User: The target is the addiction module toxin RelE from Candidatus Yonathbacteria: MYELAFAKSFRTSIKRLSQSKDSRIISARLEVVVESIRQRKTIDRKYKDHALRGEYLGYRECHIKPDVLLLYEVDEQMLLVTLVNIGSHSELFGS

The starting design is a 65-residue minibinder: MPAPLRSNSPAARAMRELVASGLERSAVRRVIRQLGLRSFREFRELKRAYFQTPEGREALRELRA

Modelled complex:
Amino acid sequence: MYELAFAKSFRTSIKRLSQSKDSRIISARLEVVVESIRQRKTIDRKYKDHALRGEYLGYRECHIKPDVLLLYEVDEQMLLVTLVNIGSHSELFGS
Amino acid sequence: MPAPLRSNSPAARAMRELVASGLERSAVRRVIRQLGLRSFREFRELKRAYFQTPEGREALRELRA
Repeated sequence: MYELAFAKSFRTSIKRLSQSKDSRIISARLEVVVESIRQRKTIDRKYKDHALRGEYLGYRECHIKPDVLLLYEVDEQMLLVTLVNIGSHSELFGS
Repeated sequence: MPAPLRSNSPAARAMRELVASGLERSAVRRVIRQLGLRSFREFRELKRAYFQTPEGREALRELRA
């Protein structure tokens, strides 16, 4: 089972999303996805989990909703998952 | 396994600042650039070495809270 760490940007973004009209569905889906990651279980295919490339090599993303992406990093040697950020593609990647 | 980090080394200082930033991705990129690391794998090795020090273990505990 993995331990969780939370980046500052993730904490800031989740506070913002908690005030959105979609907060309940985002929270529910995020809880499911994070638990799957913690337990080293397969993330349901509907969340489109995948590794990033290029300048984001070493990070993964999955789609909580079409334009609510979870950015995270898994260190298998430390058994540590860092939740880096959550938000739209432009909020995470600037485009 | 890399050697244990000295608390006053440039690498230990960079990791301390990264943790203080809250593990921001931009700060991770800055550490990689500042220390001349060749890859994200080298960064992960440094991160693991730092989190094995007494200071790093305490920092990790706080990040998990």

Where does it sit?

Model: It covers target strands bearing acidic E73 and D75 and hydrophobic L80, the loop from E55 to Y59, and the stretch from E3 to R11. All structures and binding effects here are predictions, not experimental findings. Each trial modifies the working design, the best so far.

User: Binder R44 salt-bridges target E73 and hydrogen-bonds to the G58 and V74 backbones, while binder L63's backbone bonds to target F6 and R11. With R44Y and L63F, which way would binding move?

Model: Downward, most likely. No reliable pose emerges. Losing the charge facing target E73 may hurt, but the two substitutions cannot be separated.

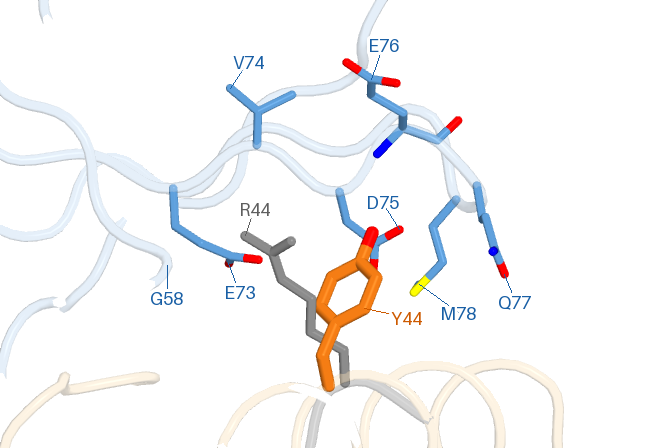
R44Y overlaid on the earlier pose near target G58, E73 and V74, with the old side chain gray, the new orange and target residues blue. These views use one predicted model apiece and draw its polar contacts as dashes; only those that persist from model to model count as bonds in the text.

User: Binder G22 bonds backbone to backbone with target K8, while R48 and R64 salt-bridge target D75 and E3. What should G22Q, R48Y and R64H do?

Model: They are expected to diminish binding. The placement is uncertain, though removing two partners for target acids plausibly contributes.

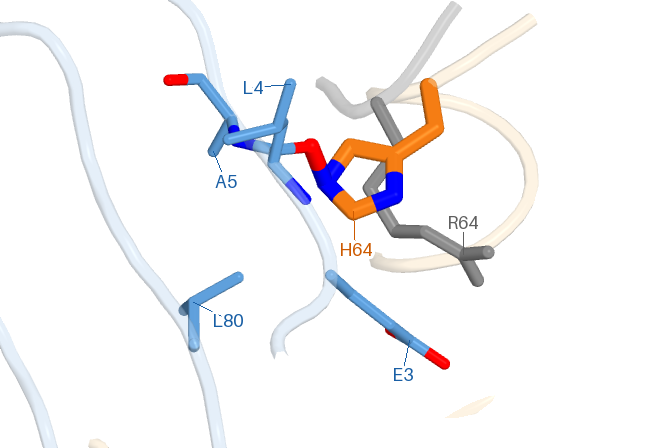
R64H beside target E3, L4 and A5.

User: Does a variant with G22K and L63F, at those two backbone-bonding positions, outperform the working design?

Model: No, it is predicted to underperform badly, without a dependable pose. Larger side chains might obstruct the close approach that backbone pairing needs.

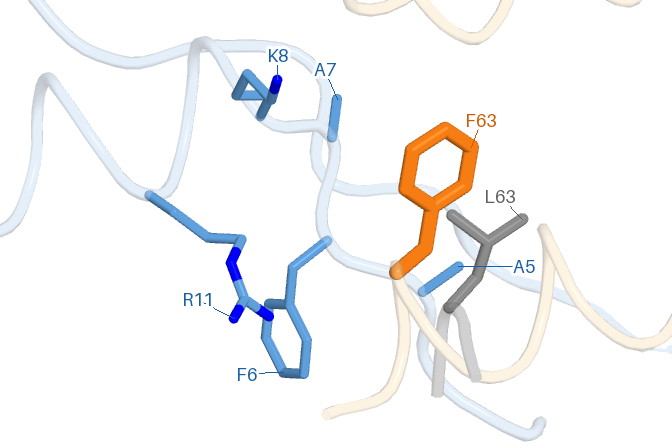
L63F near target F6, K8 and R11.

User: Binder R29 salt-bridges target E55, and F51 and L60 rest against target M78 and L80. Is the binder worse after R29Y, F51V and L60Q?

Model: Yes, it is modelled to bind worse. Its contacts are unresolved, but giving up a charge pair and hydrophobic surface could explain that.

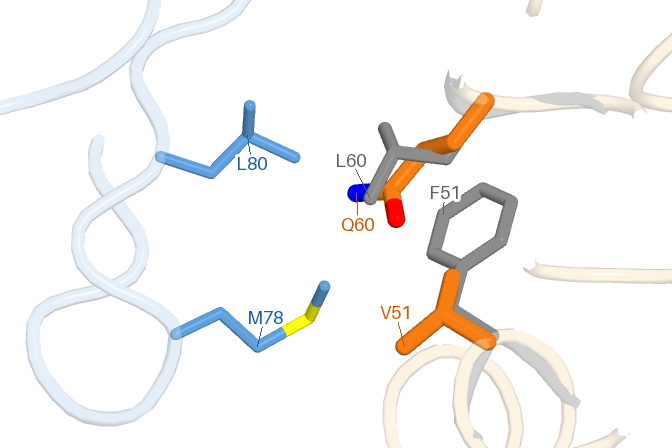
L60Q and F51V overlaid on the earlier pose beside target M78 and L80.

User: Does F51L alone, replacing the ring against target M78, leave the target bound more firmly?

Model: No, less firmly, according to the prediction. No clear pose results; leucine may be too small to cover this hydrophobic patch.

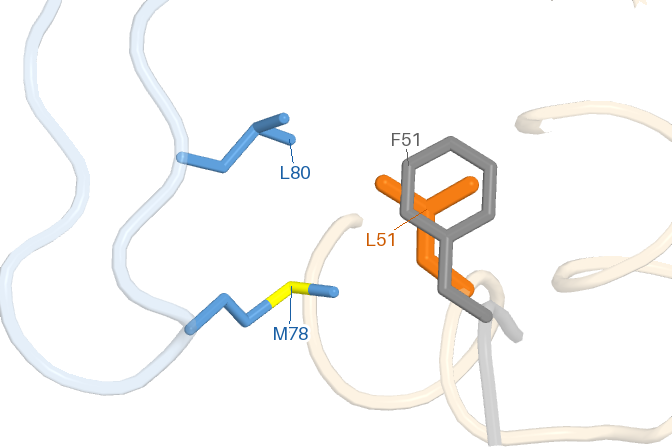
F51L beside target M78 and L80.

User: Binder K47 salt-bridges target E73. Where would K47R move binding?

Model: Sharply upward, most likely, so it enters the working design. R47 bridges both target E73 and D75, probably because arginine's broad charged group can span neighbouring acids. Binder L23 also gains packing against target A7, and binder E24 another hydrogen bond to target S9.

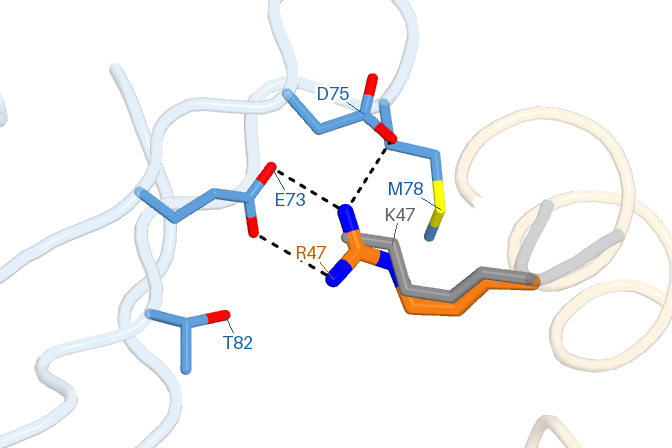
K47R with target E73 and D75.

User: What is the expected effect of L23M, at that contact with target A7?

Model: It is expected to diminish binding. Methionine only grazes A7, and binder E24 loses its hydrogen bonds to target S9, suggesting that the binder loop shifts.

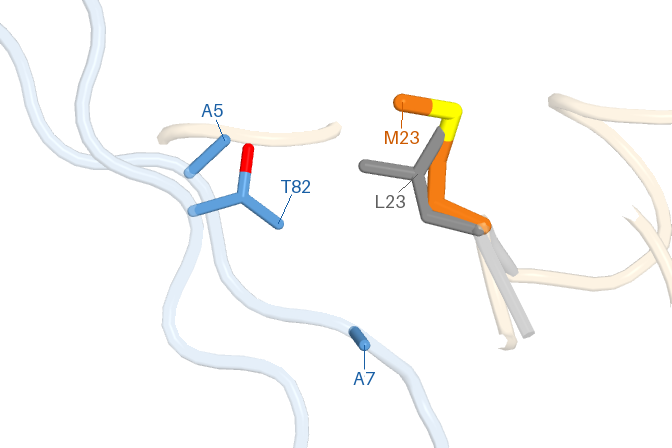
L23M near target A5, A7 and T82.

User: Binder E24 bonds to target S9, F40 lies against target G58, Y59 and E73, and R47 bridges the two acids. Do E24T, F40Y and R47K outperform the working design?

Model: No, they fall far short in the prediction, with no trustworthy pose. Undoing the helpful arginine probably contributes.

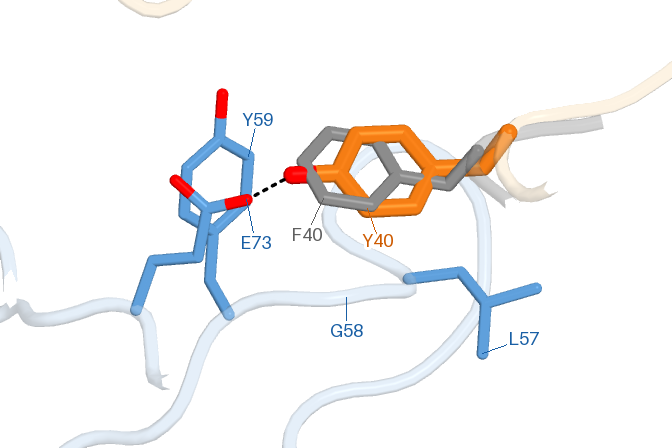
F40Y near target G58, Y59 and E73.

User: Is the binder worse with only F40V, on that same patch?

Model: Yes, computed binding is worse. Valine hardly reaches target L57 and G58, and binder R44 loses its packing on target E73 and bond to V74. A short, branched side chain seems unable to fill this space.

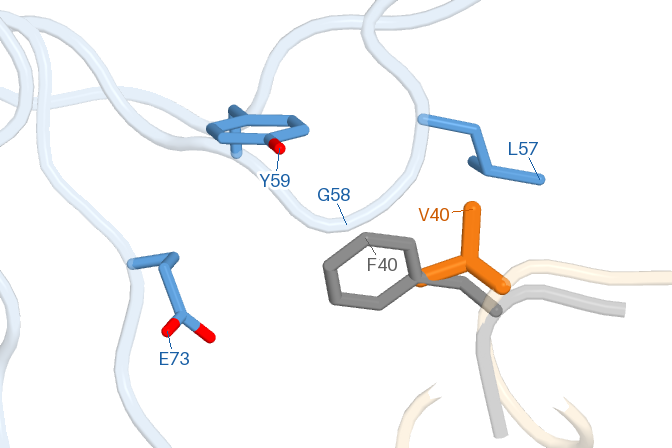
F40V near target L57, G58 and E73.

User: Binder G22 pairs with the backbone of target K8, and A65 just brushes target R11. Do G22Y and A65W hold the target more firmly?

Model: No, less firmly, as modelled. Tyrosine meets target A7, K8 and R11, tryptophan meets target F6, F10, R11 and I14, and binder L23 moves from target A7 to T82. The backbone bond disappears, and perhaps the added packing cannot compensate.

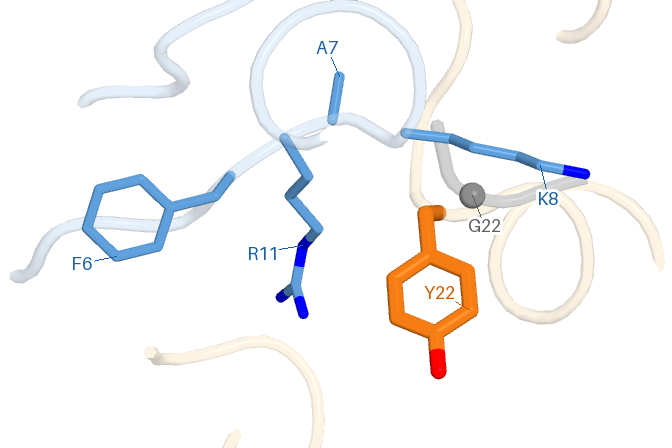
G22Y beside target A7, K8 and R11.

User: Which way would binding move with F51L and A65V, changing the contact with target M78 and the faint one with R11?

Model: Steeply downward, most likely. The binder cannot be placed reliably. F51L already fared poorly alone, though valine may add to the cost.

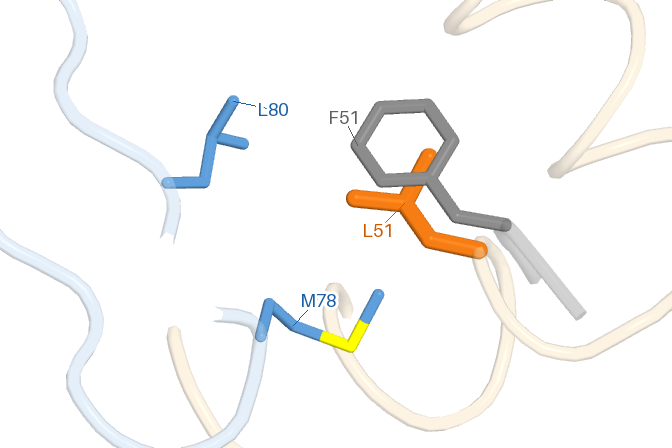
F51L with target M78 and L80.

User: Binder R25 bonds to target E55's backbone and lies against Y56 and Y59. Binder F40 covers the target G58 patch, and R48 engages target D75, Q77 and M78. What should R25W, F40Y and R48G do?

Model: They are expected to diminish binding greatly. Tryptophan contacts target Y56, Y59 and F93 but drops the E55 bond. Tyrosine keeps the ring's packing and hydrogen-bonds to target E73, while glycine merely skims target M78. Losing both arginines' polar contacts may outweigh the gains.

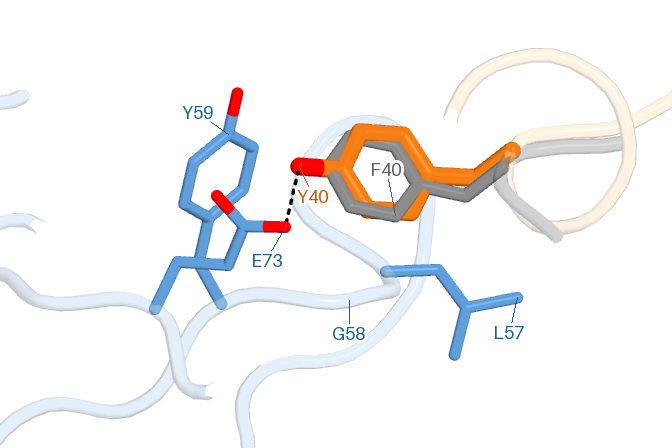
F40Y beside target G58, Y59 and E73.

User: Does R44N alone, replacing a salt bridge to target E73 and nearby backbone bonds, outperform the working design?

Model: No, it is predicted to underperform severely, and no pose is convincing. Shorter, neutral asparagine presumably lacks both the reach and the charge.

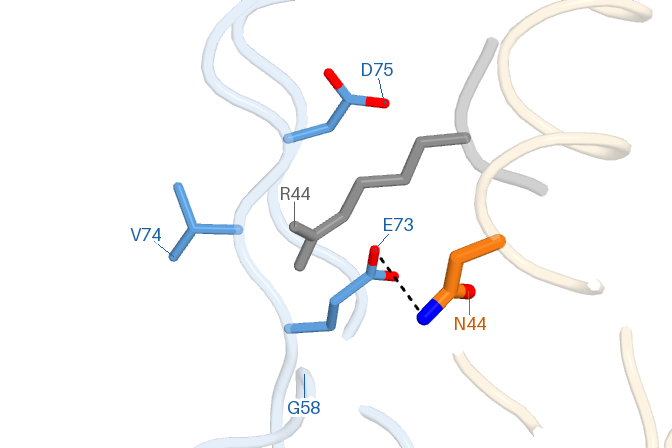
R44N near target G58, E73 and V74.

User: Binder G22 and L63 pair with the target backbone, and R29 with target E55. Is the binder worse after G22M, R29H and L63Y?

Model: Yes, far worse in the prediction. With the geometry unsettled, crowded backbone pairing and a lost salt bridge are only possible explanations.

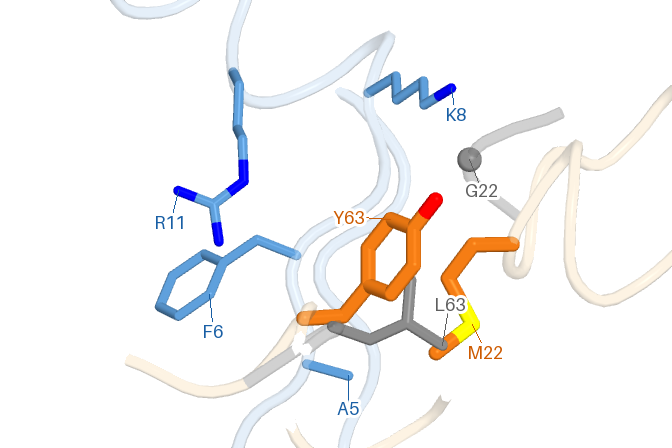
L63Y and G22M near target F6, K8 and R11.

User: Binder V28 lightly touches target Y59, R44 pairs with target E73, and L63 with target F6. Do V28A, R44D and L63Y give a firmer hold?

Model: No, the predicted hold is much less firm. The pose is doubtful, but aspartate would plausibly be repelled by target E73 and D75.

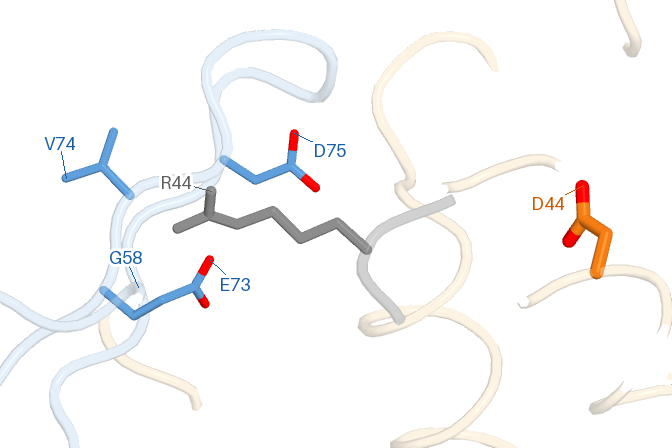
R44D overlaid on the earlier pose near target E73 and D75.

User: In the binder's first helix, A12 has no steady target contact and S21 scarcely meets target K8. Where would A12L and S21G move binding?

Model: Upward, most likely, and both are carried forward. Neither gains a contact, and binder L23 loses its packing against target A7, so the contacts do not explain the improvement.

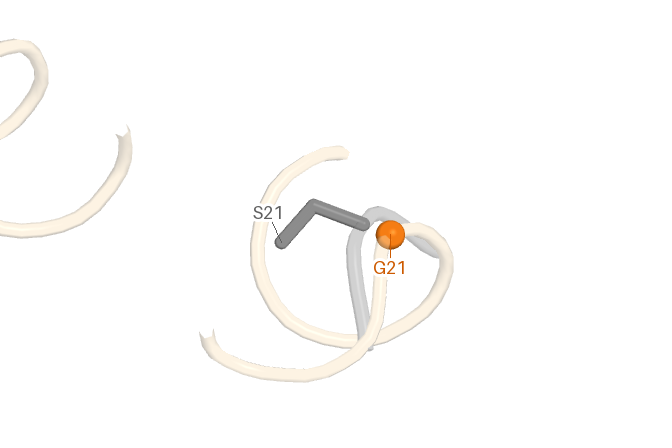
S21G, with no target residue close enough to draw.

User: Binder F40 lies against target G58, Y59 and E73. Binder E45 has no steady partner, and R64 salt-bridges target E3 and touches A5. What should F40M, E45R and R64A do?

Model: They are expected to enhance binding, and all join the working design. Methionine keeps the ring's contacts, R45 finds no steady partner, and alanine brushes target L4, A5, F6 and R11. Binder L23 regains target A7 and F51 adds target L80, while R44 loses its bond to target V74. The binder may settle more snugly, but no single substitution can take the credit.

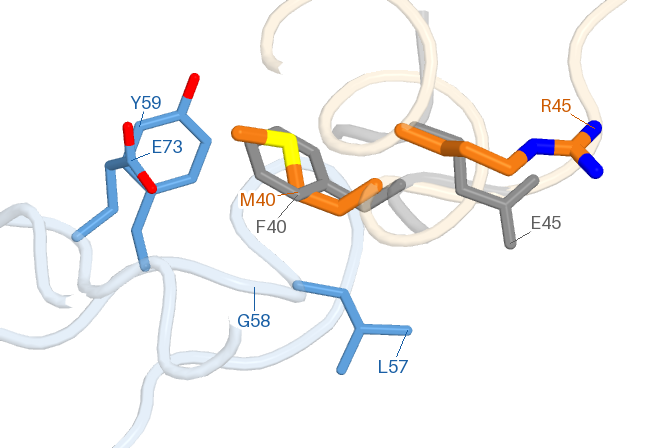
F40M and E45R with target G58, Y59 and E73.

User: Which design is best overall?

Model: The one carrying A12L, S21G, F40M, E45R, K47R and R64A, with a confidently modelled interface and far better predicted binding than the start: MPAPLRSNSPALRAMRELVAGGLERSAVRRVIRQLGLRSMREFRRLRRAYFQTPEGREALRELAA

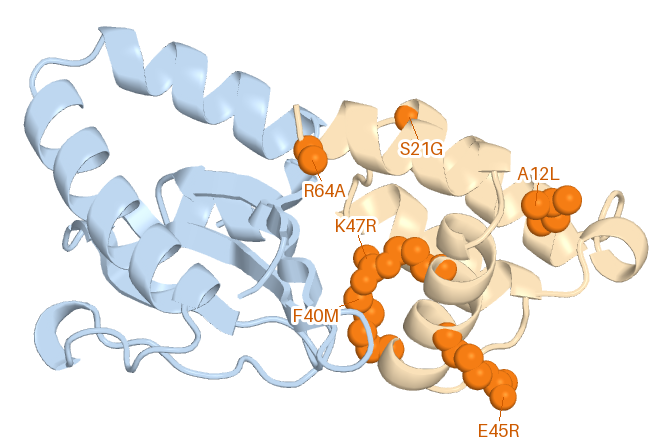
The whole final complex, target pale blue and binder pale orange, with side chains that differ from the start as orange spheres.

User: What does this target want from a binder?

Model: The predictions favor arginines at binder positions 44, 47 and 48, facing target E73 and D75. Single substitutions support this at 44 and 47, although R47 bridges only E73 in the final complex. Binder R25 and R29 engage the target's E55 loop.

They also favor hydrophobic side chains that fit their patches: phenylalanine at binder position 51 and leucine at 60 by target M78 and L80, methionine or phenylalanine at 40, and leucine at 23. Binder G22, E24 and L63 supply hydrogen bonds along the target's F6 to R11 stretch.

They disfavor removing the charge at binder position 44, leucine at 51, valine at 40 and methionine at 23. Extra bulk at 22 or 63 also looks unfavorable, though it appears only in combinations. Added aromatic packing seems a poor trade for backbone bonds and salt bridges.